The target is the bacterial CysO-cysteine peptidase.

Target sequence: MIRLSRAHYEAIVAHARQEVPRECCGLLAGQGERVERVYPIANRADQAADLFAERDLMPRAGADPALLPTERYFMDPEELFRALREIEAQALQHLANYHSHPATPARPSRTDIEFAAYWPHVYHLICSLADPDRPDLRAFRIVDGQATEVPIVVEDE

Starting minibinder sequence: MKTKEERYDFLEIVMILARKQSRKTYKNPKTEEDRKEAKKLLDELEEAAPEDVKEEFKEIDKE

In silico complex, binder last:
């Protein structure tokens, strides 16, 4: 299970709403099951499209690079490196990655499952805004290509 | 058959990409603050990267 404060839950939802129609992304850090920090990270899928094609890492990417961030995310490398360094400096654990689905349910796509292989020890949170008035935040463990939902507890303070 | 991407894991690739971005900013900064931040990141990448990734940094620097 993953424990979020109300403030951290609201930060994730706000980030997802701010980026519509693009996917947002970022990291969650903390101790054990408790999130203590949210690290929003810029989605650079449009800028990394040529690199993805060279690596065959996103074989199902859309043909138009300008539209890639509406269907997928790629965390900005500088921001990602800085966030990981700060998590270490704060003596926290990288607990989860998060991203949003502006128009689809809070379920991992095939592409999400493929990218989860790079992060075998973290949870994956997906915030769906398919109903913009009712954000749907869910968490998954993704191991060996299989996604299993885990509970989220939002703690009021 | 083996590419650079097949030789490095994902986080190593992230470091290589971050190095390319930061070096570009360092060489042509919009502000002095951007230059200082880019320099700090370049130094941190050099400290954190495995040796084979540092060899890749040297190839980037030739560009």
């Amino acid at each position: 299970m993953i424990r979020l404060s109300r403030a951290h839950y609201e930060a994730i939802v706000a980030h997802a709403r701010q980026e519509v129609p693009r996917e947002c992304c970022g990291l969650l850090a903390g101790q054990g099951e408790r999130v203590e920090r949210v690290y929003p990270i810029a989605n650079r899928a449009d800028q990394a499209a040529d690199l993805f094609a060279e690596r065959d890492l996103m074989p199902r990417a859309g043909a138009d690079p300008a539209l890639l961030p509406t269907e997928r995310y790629f965390m900005d490398p500088e921001e990602l490196f800085r966030a990981l360094r700060e998590i270490e400096a704060q003596a926290l654990q990288h607990l989860a990655n998060y991203h949003s689905h502006p128009a689809t349910p809070a379920r991992p796509s095939r592409t999400d499952i493929e990218f989860a292989a790079y992060w075998p020890h973290v949870y994956h949170l997906i915030c769906s805004l398919a109903d913009p008035d009712r954000p749907d935040l869910r968490a998954f463990r993704i191991v060996d290509g299989q996604a299993t939902e885990v509970p989220i507890v939002v703690e009021d303070e | 058959m083996k590419t650079k991407e097949e030789r490095y894991d994902f986080l190593e690739i992230v470091m290589i990409l971050a190095r390319k971005q930061s070096r570009k900013t360092y060489k042509n900064p919009k502000t002095e603050e951007d230059r200082k931040e880019a320099k700090k990141l370049l130094d941190e990448l050099e400290e954190a990267a495995p040796e084979d990734v540092k060899e890749e940094f040297k190839e980037i620097d030739k560009e």

All structures and binding effects here, however plausible, are computed predictions rather than measurements.

## Step 1: Positions 8 and 41

Q: Are the binder changes Tyr8Phe and Leu41Met predicted to help, hurt or be neutral?

A: They help, and this design becomes the running best. Like leucine, Met41 on helix 2 lies against target Glu78, Phe81 and Arg82, where its flexible chain may fit better. Binder position 8 has no lasting contact either way, but the two effects cannot be separated.

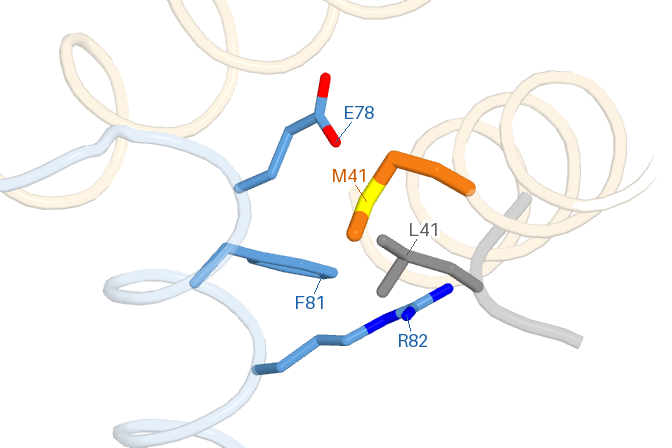
Leu41Met beside target Glu78, Phe81 and Arg82, with the old side chain gray, the new one orange and target residues blue. Dashes in these pictures mark polar contacts in a single prediction; the description keeps to bonds found in a majority of the models.

## Step 2: Positions 17 and 23

Q: Do Leu17Ala and Arg23Lys make the binder less effective?

A: Yes, predicted binding weakens, so both are dropped. On binder helix 1, Leu17 fills a hydrophobic patch of target Leu51, Phe52, Leu57, Phe74 and Pro77. Alanine reaches only Phe52 and Pro77, which probably explains the loss, since binder position 23 holds no contact before or after.

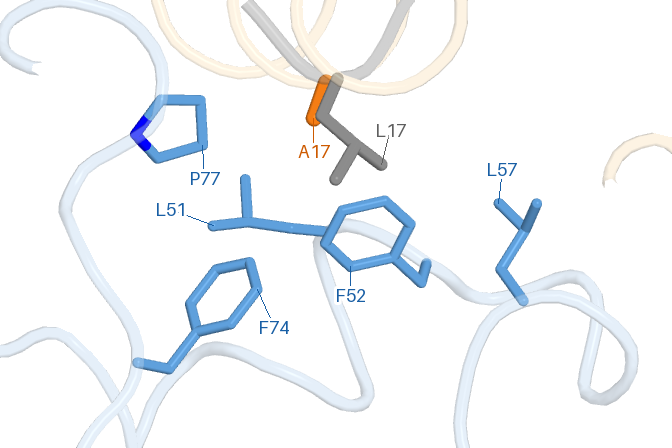
Leu17Ala among target Leu51, Phe52, Leu57, Phe74 and Pro77.

## Step 3: Positions 18 and 20

Q: Do Ala18Lys and Lys20Gln tighten or loosen the modelled complex?

A: They loosen it greatly, and the binder cannot be placed reliably. Ala18 sits against target Pro77 and Glu78, where lysine may lack room. Replacing Lys20 could also cost its hydrogen bond to the backbone of target Asp50.

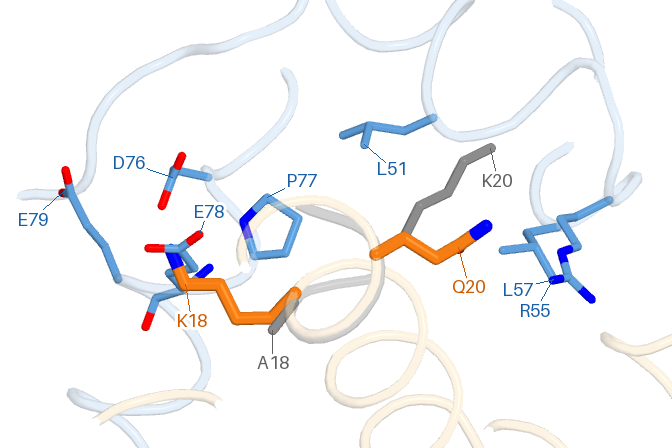
Ala18Lys and Lys20Gln overlaid on the earlier pose, near target Leu51, Pro77 and Glu78.

## Step 4: Positions 17, 41 and 60

Q: What do Leu17Phe, Met41Asp and Ile60Gln do to binding?

A: They severely impair predicted binding. Asp41 forms salt bridges with target Arg82 and Arg85, but leaves Phe81 and brings negative charge near Glu78, plausibly a poor trade. Phe17 loses target Phe74, and Gln60 gives up a faint contact with target Arg55.

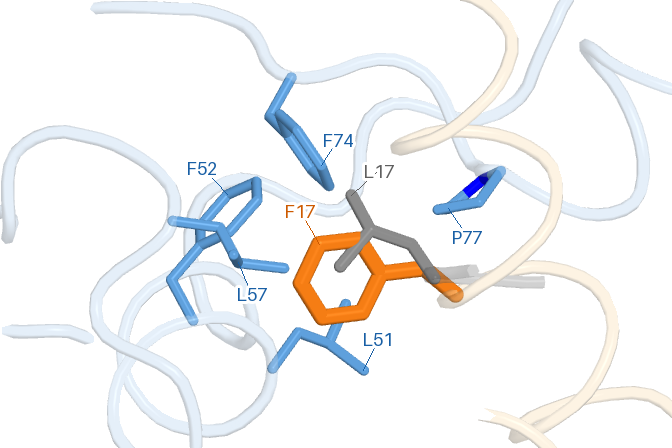
Leu17Phe among target Leu51, Phe52, Leu57, Phe74 and Pro77.

## Step 5: Positions 10, 23 and 63

Q: Is a variant with Phe10Ala, Arg23Lys and Glu63Gln expected to keep, gain or lose binding?

A: It is likely to gain binding, and all three changes carry forward. Ala10 still meets target Tyr118 and Trp119, so the ring appears dispensable. Gln63 grazes target Glu54, where shedding a negative charge may help, while Lys23 makes no lasting contact. No single change can take the credit.

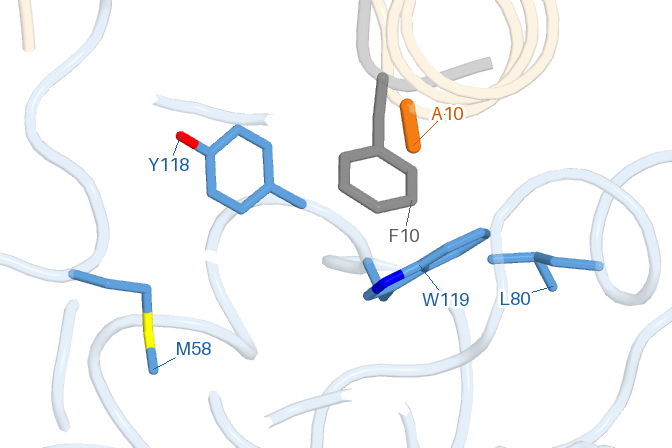
Phe10Ala beside target Met58, Leu80, Tyr118 and Trp119.

## Step 6: Positions 4, 17 and 63

Q: Are Lys4Arg, Leu17Trp and Gln63Leu predicted to improve on the running best?

A: No, the result is roughly equal, and the running best stays. As the binder shifts, Trp17 keeps target Phe74 and Pro77 and trades Phe52 for Leu51 and Tyr118, suggesting that this patch can accommodate a large ring. Neither Arg4 nor Leu63 engages the target.

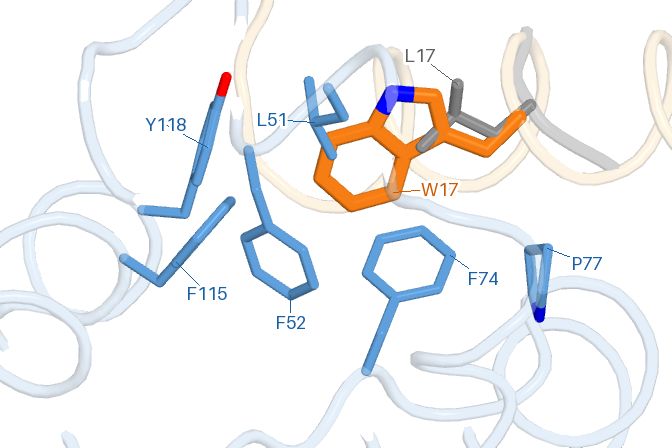
Leu17Trp among target Leu51, Phe52, Phe74, Pro77 and Tyr118.

## Step 7: Positions 21, 44 and 48

Q: Do Gln21His, Glu44Tyr and Ala48Trp help, hurt or make no difference?

A: They hurt predicted binding badly, leaving no trustworthy pose. In the running best, Gln21 hydrogen-bonds to target Asp76 and Glu78, binder Glu44 pairs with target Arg82, and binder Ala48 rests on target Phe81. Lost polar bonds and added bulk are both possible causes.

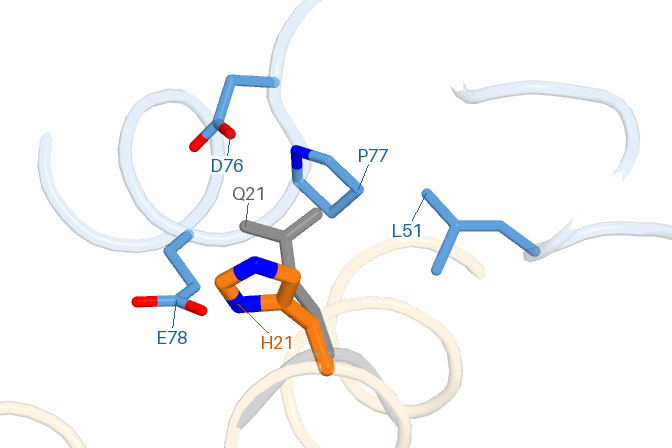
Gln21His overlaid on the earlier pose, near target Leu51, Asp76, Pro77 and Glu78.

## Step 8: Positions 13, 20 and 22

Q: Do Ile13Leu, Lys20Ala and Ser22Ala render the binder less effective?

A: No, it is predicted to be more effective and becomes the running best. Leu13 keeps target Tyr118 and adds Leu67. Ala20 exchanges a salt bridge with target Glu54 for contact with Leu57, and Ala22 loses a hydrogen bond to target Glu78. The binder resettles, bringing its Ile16, Lys23 and Lys24 against target Pro59, Leu57 and Glu54, respectively. This broader packing may outweigh the lost polar bonds.

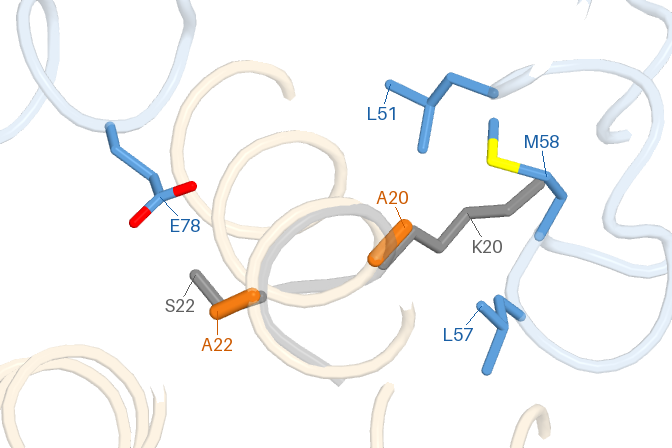
Lys20Ala and Ser22Ala near target Leu51, Leu57, Met58 and Glu78, with the old binder overlaid on the new pose.

## Step 9: Positions 13, 24 and 44

Q: In the model, do Leu13Ile, Lys24Leu and Glu44Asp tighten or loosen the complex?

A: They loosen it. Ile13 lets go of target Leu67 and Tyr118, and Leu24 loses lysine's contacts with target Asp50, Leu51 and Glu54. Either loss could matter. The shorter Asp44 pairs with target Arg85 instead of Arg82.

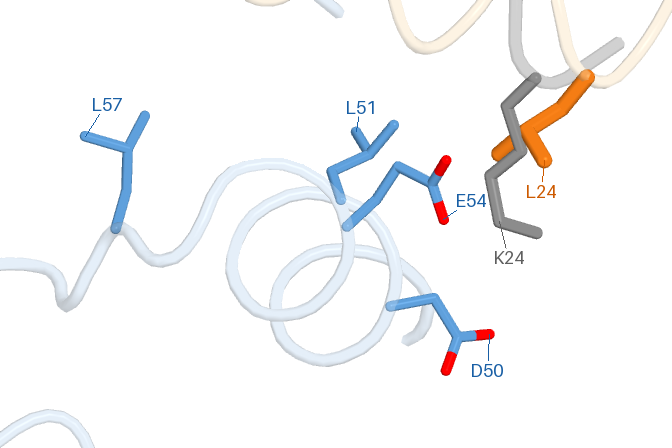
Lys24Leu beside target Asp50, Leu51, Glu54 and Leu57.

## Step 10: Positions 21 and 37

Q: How do Gln21Leu and Glu37Asp affect binding?

A: They greatly impair computed binding. Leu21 keeps glutamine's packing but cannot hydrogen-bond to target Asp76 and Glu78. Binder Asp37, one carbon shorter than glutamate, loses the salt bridge to target Arg82. The pose shifts, perhaps because these polar links help hold it.

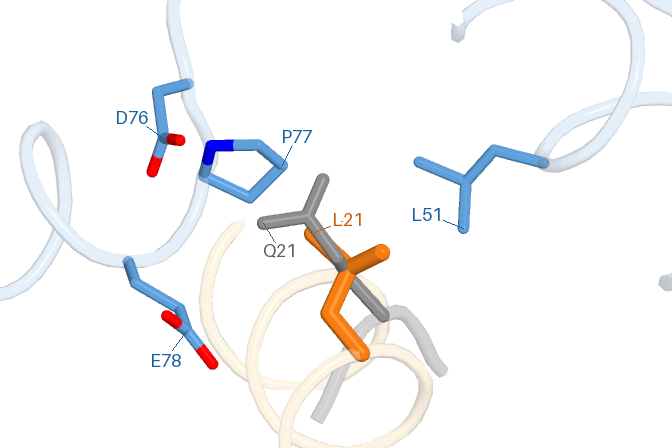
Gln21Leu beside target Leu51, Asp76, Pro77 and Glu78.

## Step 11: Positions 18 and 22

Q: With Ala18Leu and Ala22Arg, should the design keep, gain or lose binding?

A: It is expected to lose a great deal. Leu18 adds contact with target Phe81 and Arg22 forms a salt bridge with target Glu78, yet the binder moves. Its Val14, Ile16 and Ala20 part from target Trp119, Pro59 and Leu57, respectively. The larger side chains may lever the helix out of place.

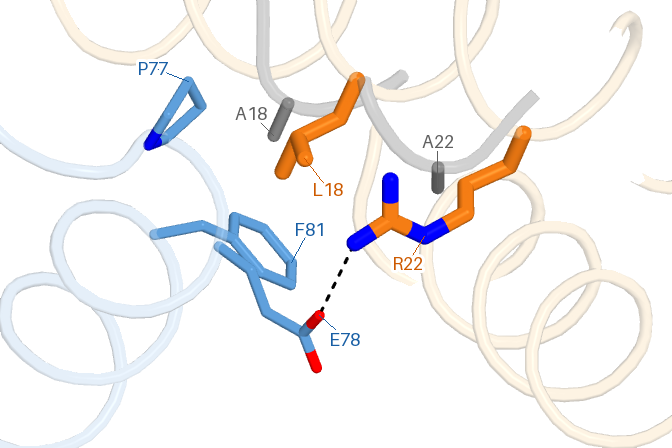
Ala18Leu and Ala22Arg beside target Pro77, Glu78 and Phe81.

## Step 12: Positions 40 and 41

Q: Would Lys40Glu with Met41Ile be a predicted improvement on the running best?

A: No, it is a large setback. Glu40 finds no stable partner, although lysine there grazes target Arg82. Binder Ile41 loses target Phe81, perhaps because its branched chain lacks methionine's reach, and the pose moves.

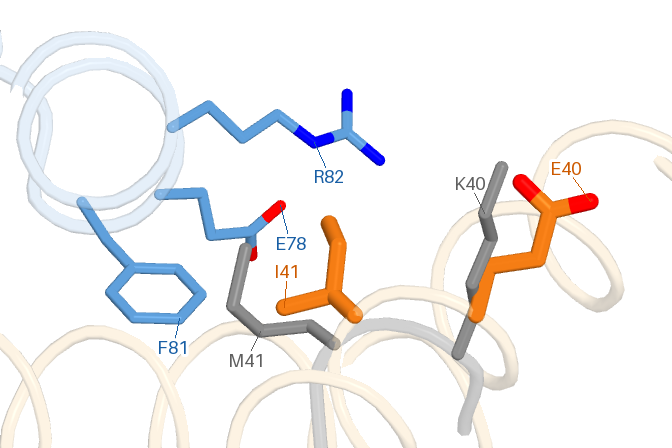
Lys40Glu and Met41Ile beside target Glu78, Phe81 and Arg82.

## Step 13: Positions 21 and 27

Q: How do Gln21Arg and Lys27Tyr rate: helpful, harmful or neutral?

A: They are predicted to be very harmful. Arg21 forms a salt bridge with target Asp76, but loses the hydrogen bond to Glu78 and approaches the target's positive Arg44, which may repel it. Binder Tyr27 loses the salt bridge to target Asp56.

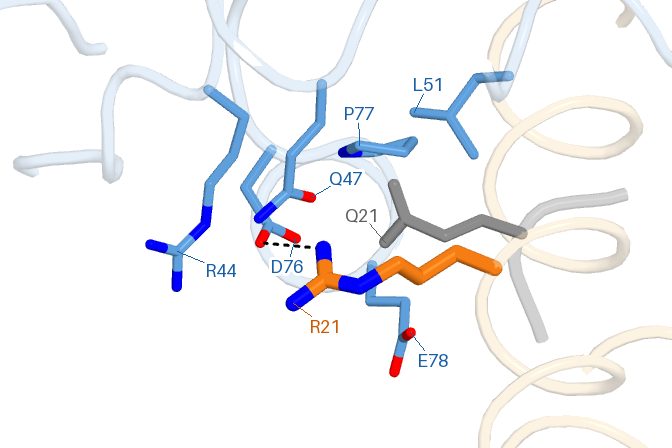
Gln21Arg near target Arg44, Leu51, Asp76 and Glu78.

## Step 14: Positions 21, 41 and 63

Q: Is the binder less effective with Gln21Leu, Met41Leu and Gln63Glu?

A: Yes, far less effective in the model. Leu21 again forfeits glutamine's hydrogen bonds, and Leu41 loses target Arg82. In the running best, Gln63 hydrogen-bonds to the backbone of target Arg55, Met58 and Arg60. Glutamate loses those bonds and lies near target Asp56, where like charges probably repel.

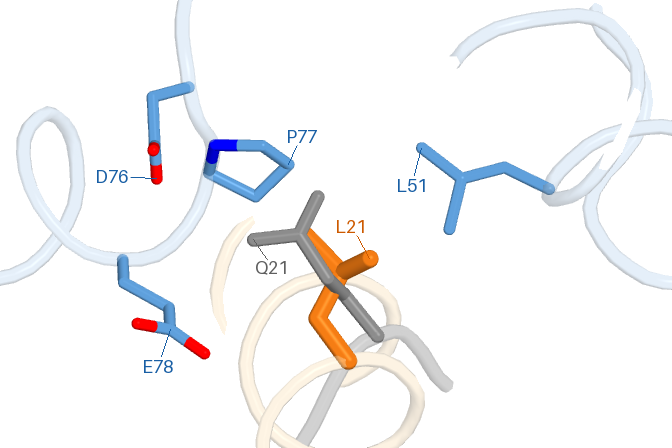
Gln21Leu beside target Leu51, Asp76, Pro77 and Glu78.

## Step 15: Positions 4, 17 and 21

Q: Does the computed complex tighten or loosen with Lys4Leu, Leu17Arg and Gln21Arg?

A: It loosens sharply. Arg17 keeps target Pro77 but loses Phe52, Met58 and Phe74, suggesting that charge suits this oily patch poorly. Binder Arg21 again approaches target Arg44, while Leu4 loses only a glancing contact with target Gly62.

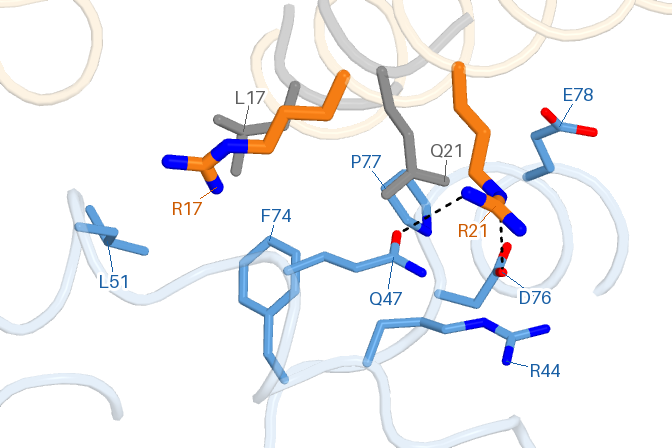
Leu17Arg and Gln21Arg near target Arg44, Phe74, Asp76 and Pro77.

## Step 16: Positions 11, 13 and 20

Q: What effect do Leu11His, Leu13Ala and Ala20Leu have on binding?

A: They leave predicted binding about unchanged and are not kept. Ala13 loses target Leu67 and Tyr118. In the shifted pose, His11 settles against target Leu84, and Leu20 meets target Arg55 instead of Leu57. Gains and losses may cancel.

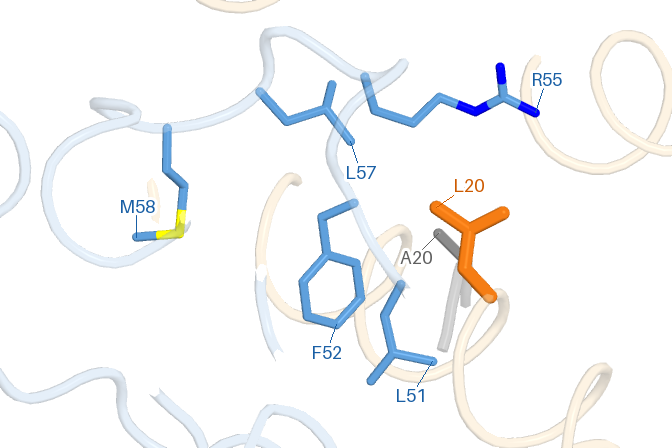
Ala20Leu near target Leu51, Phe52, Arg55, Leu57 and Met58.

## Step 17: Positions 10, 13 and 41

Q: Is binding expected to hold, rise or fall with Ala10Glu, Leu13Ile and Met41Tyr?

A: It is expected to fall steeply, and no dependable pose emerges. Glu10 would put a charge against target Tyr118 and Trp119, and Tyr41 might crowd target Phe81. Without reliable new contacts, the cause remains uncertain.

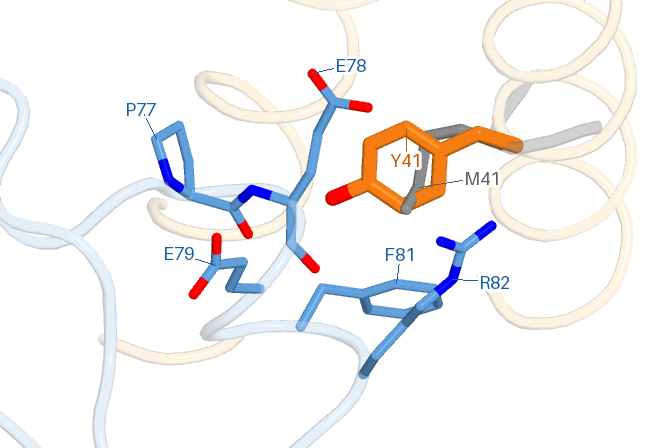
Met41Tyr overlaid on the earlier pose, near target Glu78, Phe81 and Arg82.

## Step 18: Positions 16 and 44

Q: Are Ile16Val and Glu44Ala predicted to beat the running best?

A: No, they set it back. The shorter Val16 loses target Pro59 and merely brushes Leu57, while binder Ala44 cannot keep the salt bridge to target Arg82. Either loss could account for the decline.

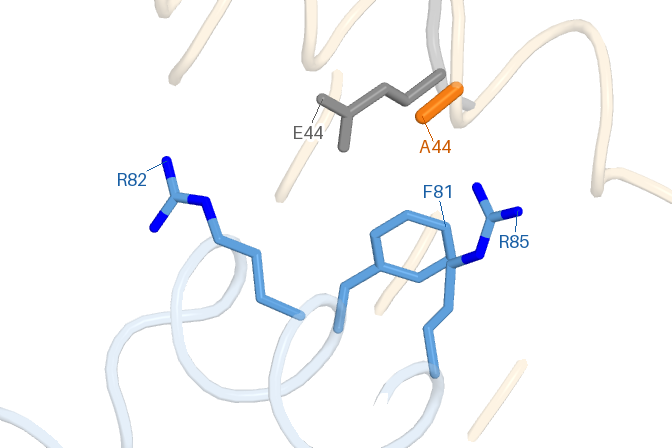
Glu44Ala beside target Phe81, Arg82 and Arg85.

## The overall best

The design from step 8 is the overall best, with far better predicted binding than the start. It carries Tyr8Phe, Phe10Ala, Ile13Leu, Lys20Ala, Ser22Ala, Arg23Lys, Leu41Met and Glu63Gln.

Final sequence: MKTKEERFDALELVMILARAQAKKTYKNPKTEEDRKEAKKMLDELEEAAPEDVKEEFKEIDKQ

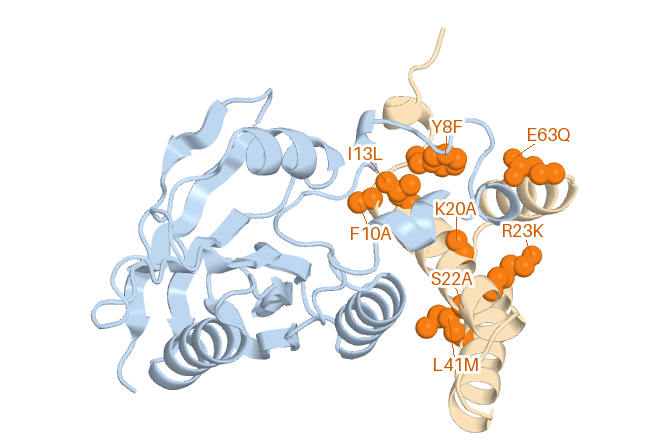
The final complex, with the target pale blue, the binder pale orange and side chains that differ from the start as orange spheres.

## What this target wants from a binder

Because every step combines changes, preferences at single positions are inferences. The predictions favor a hydrophobic face on binder helix 1: Leu17 in the target's Phe52, Met58, Phe74 and Pro77 patch, Leu13 against target Leu67 and Tyr118, Val14 and Met15 on target Phe81, and Ile16 on target Pro59. Alanines at binder positions 10, 18, 20 and 22 appear to let that face settle.

They also favor glutamine at binder position 21, bonding to target Asp76 and Glu78, and at 63, bonding to the target backbone around Met58. On binder helix 2, Met41, Leu45 and Ala48 cover target Phe81, while Glu37 and Glu44 pair with target Arg82. Binder Lys24 and Lys27 meet the target's acidic Asp50, Glu54 and Asp56.

The predictions disfavor binders with alanine or arginine at 17, bulk at 18, a replacement for Gln21, or aspartate, isoleucine or tyrosine at 41. They also warn against gaining a salt bridge at the expense of the surrounding hydrophobic packing.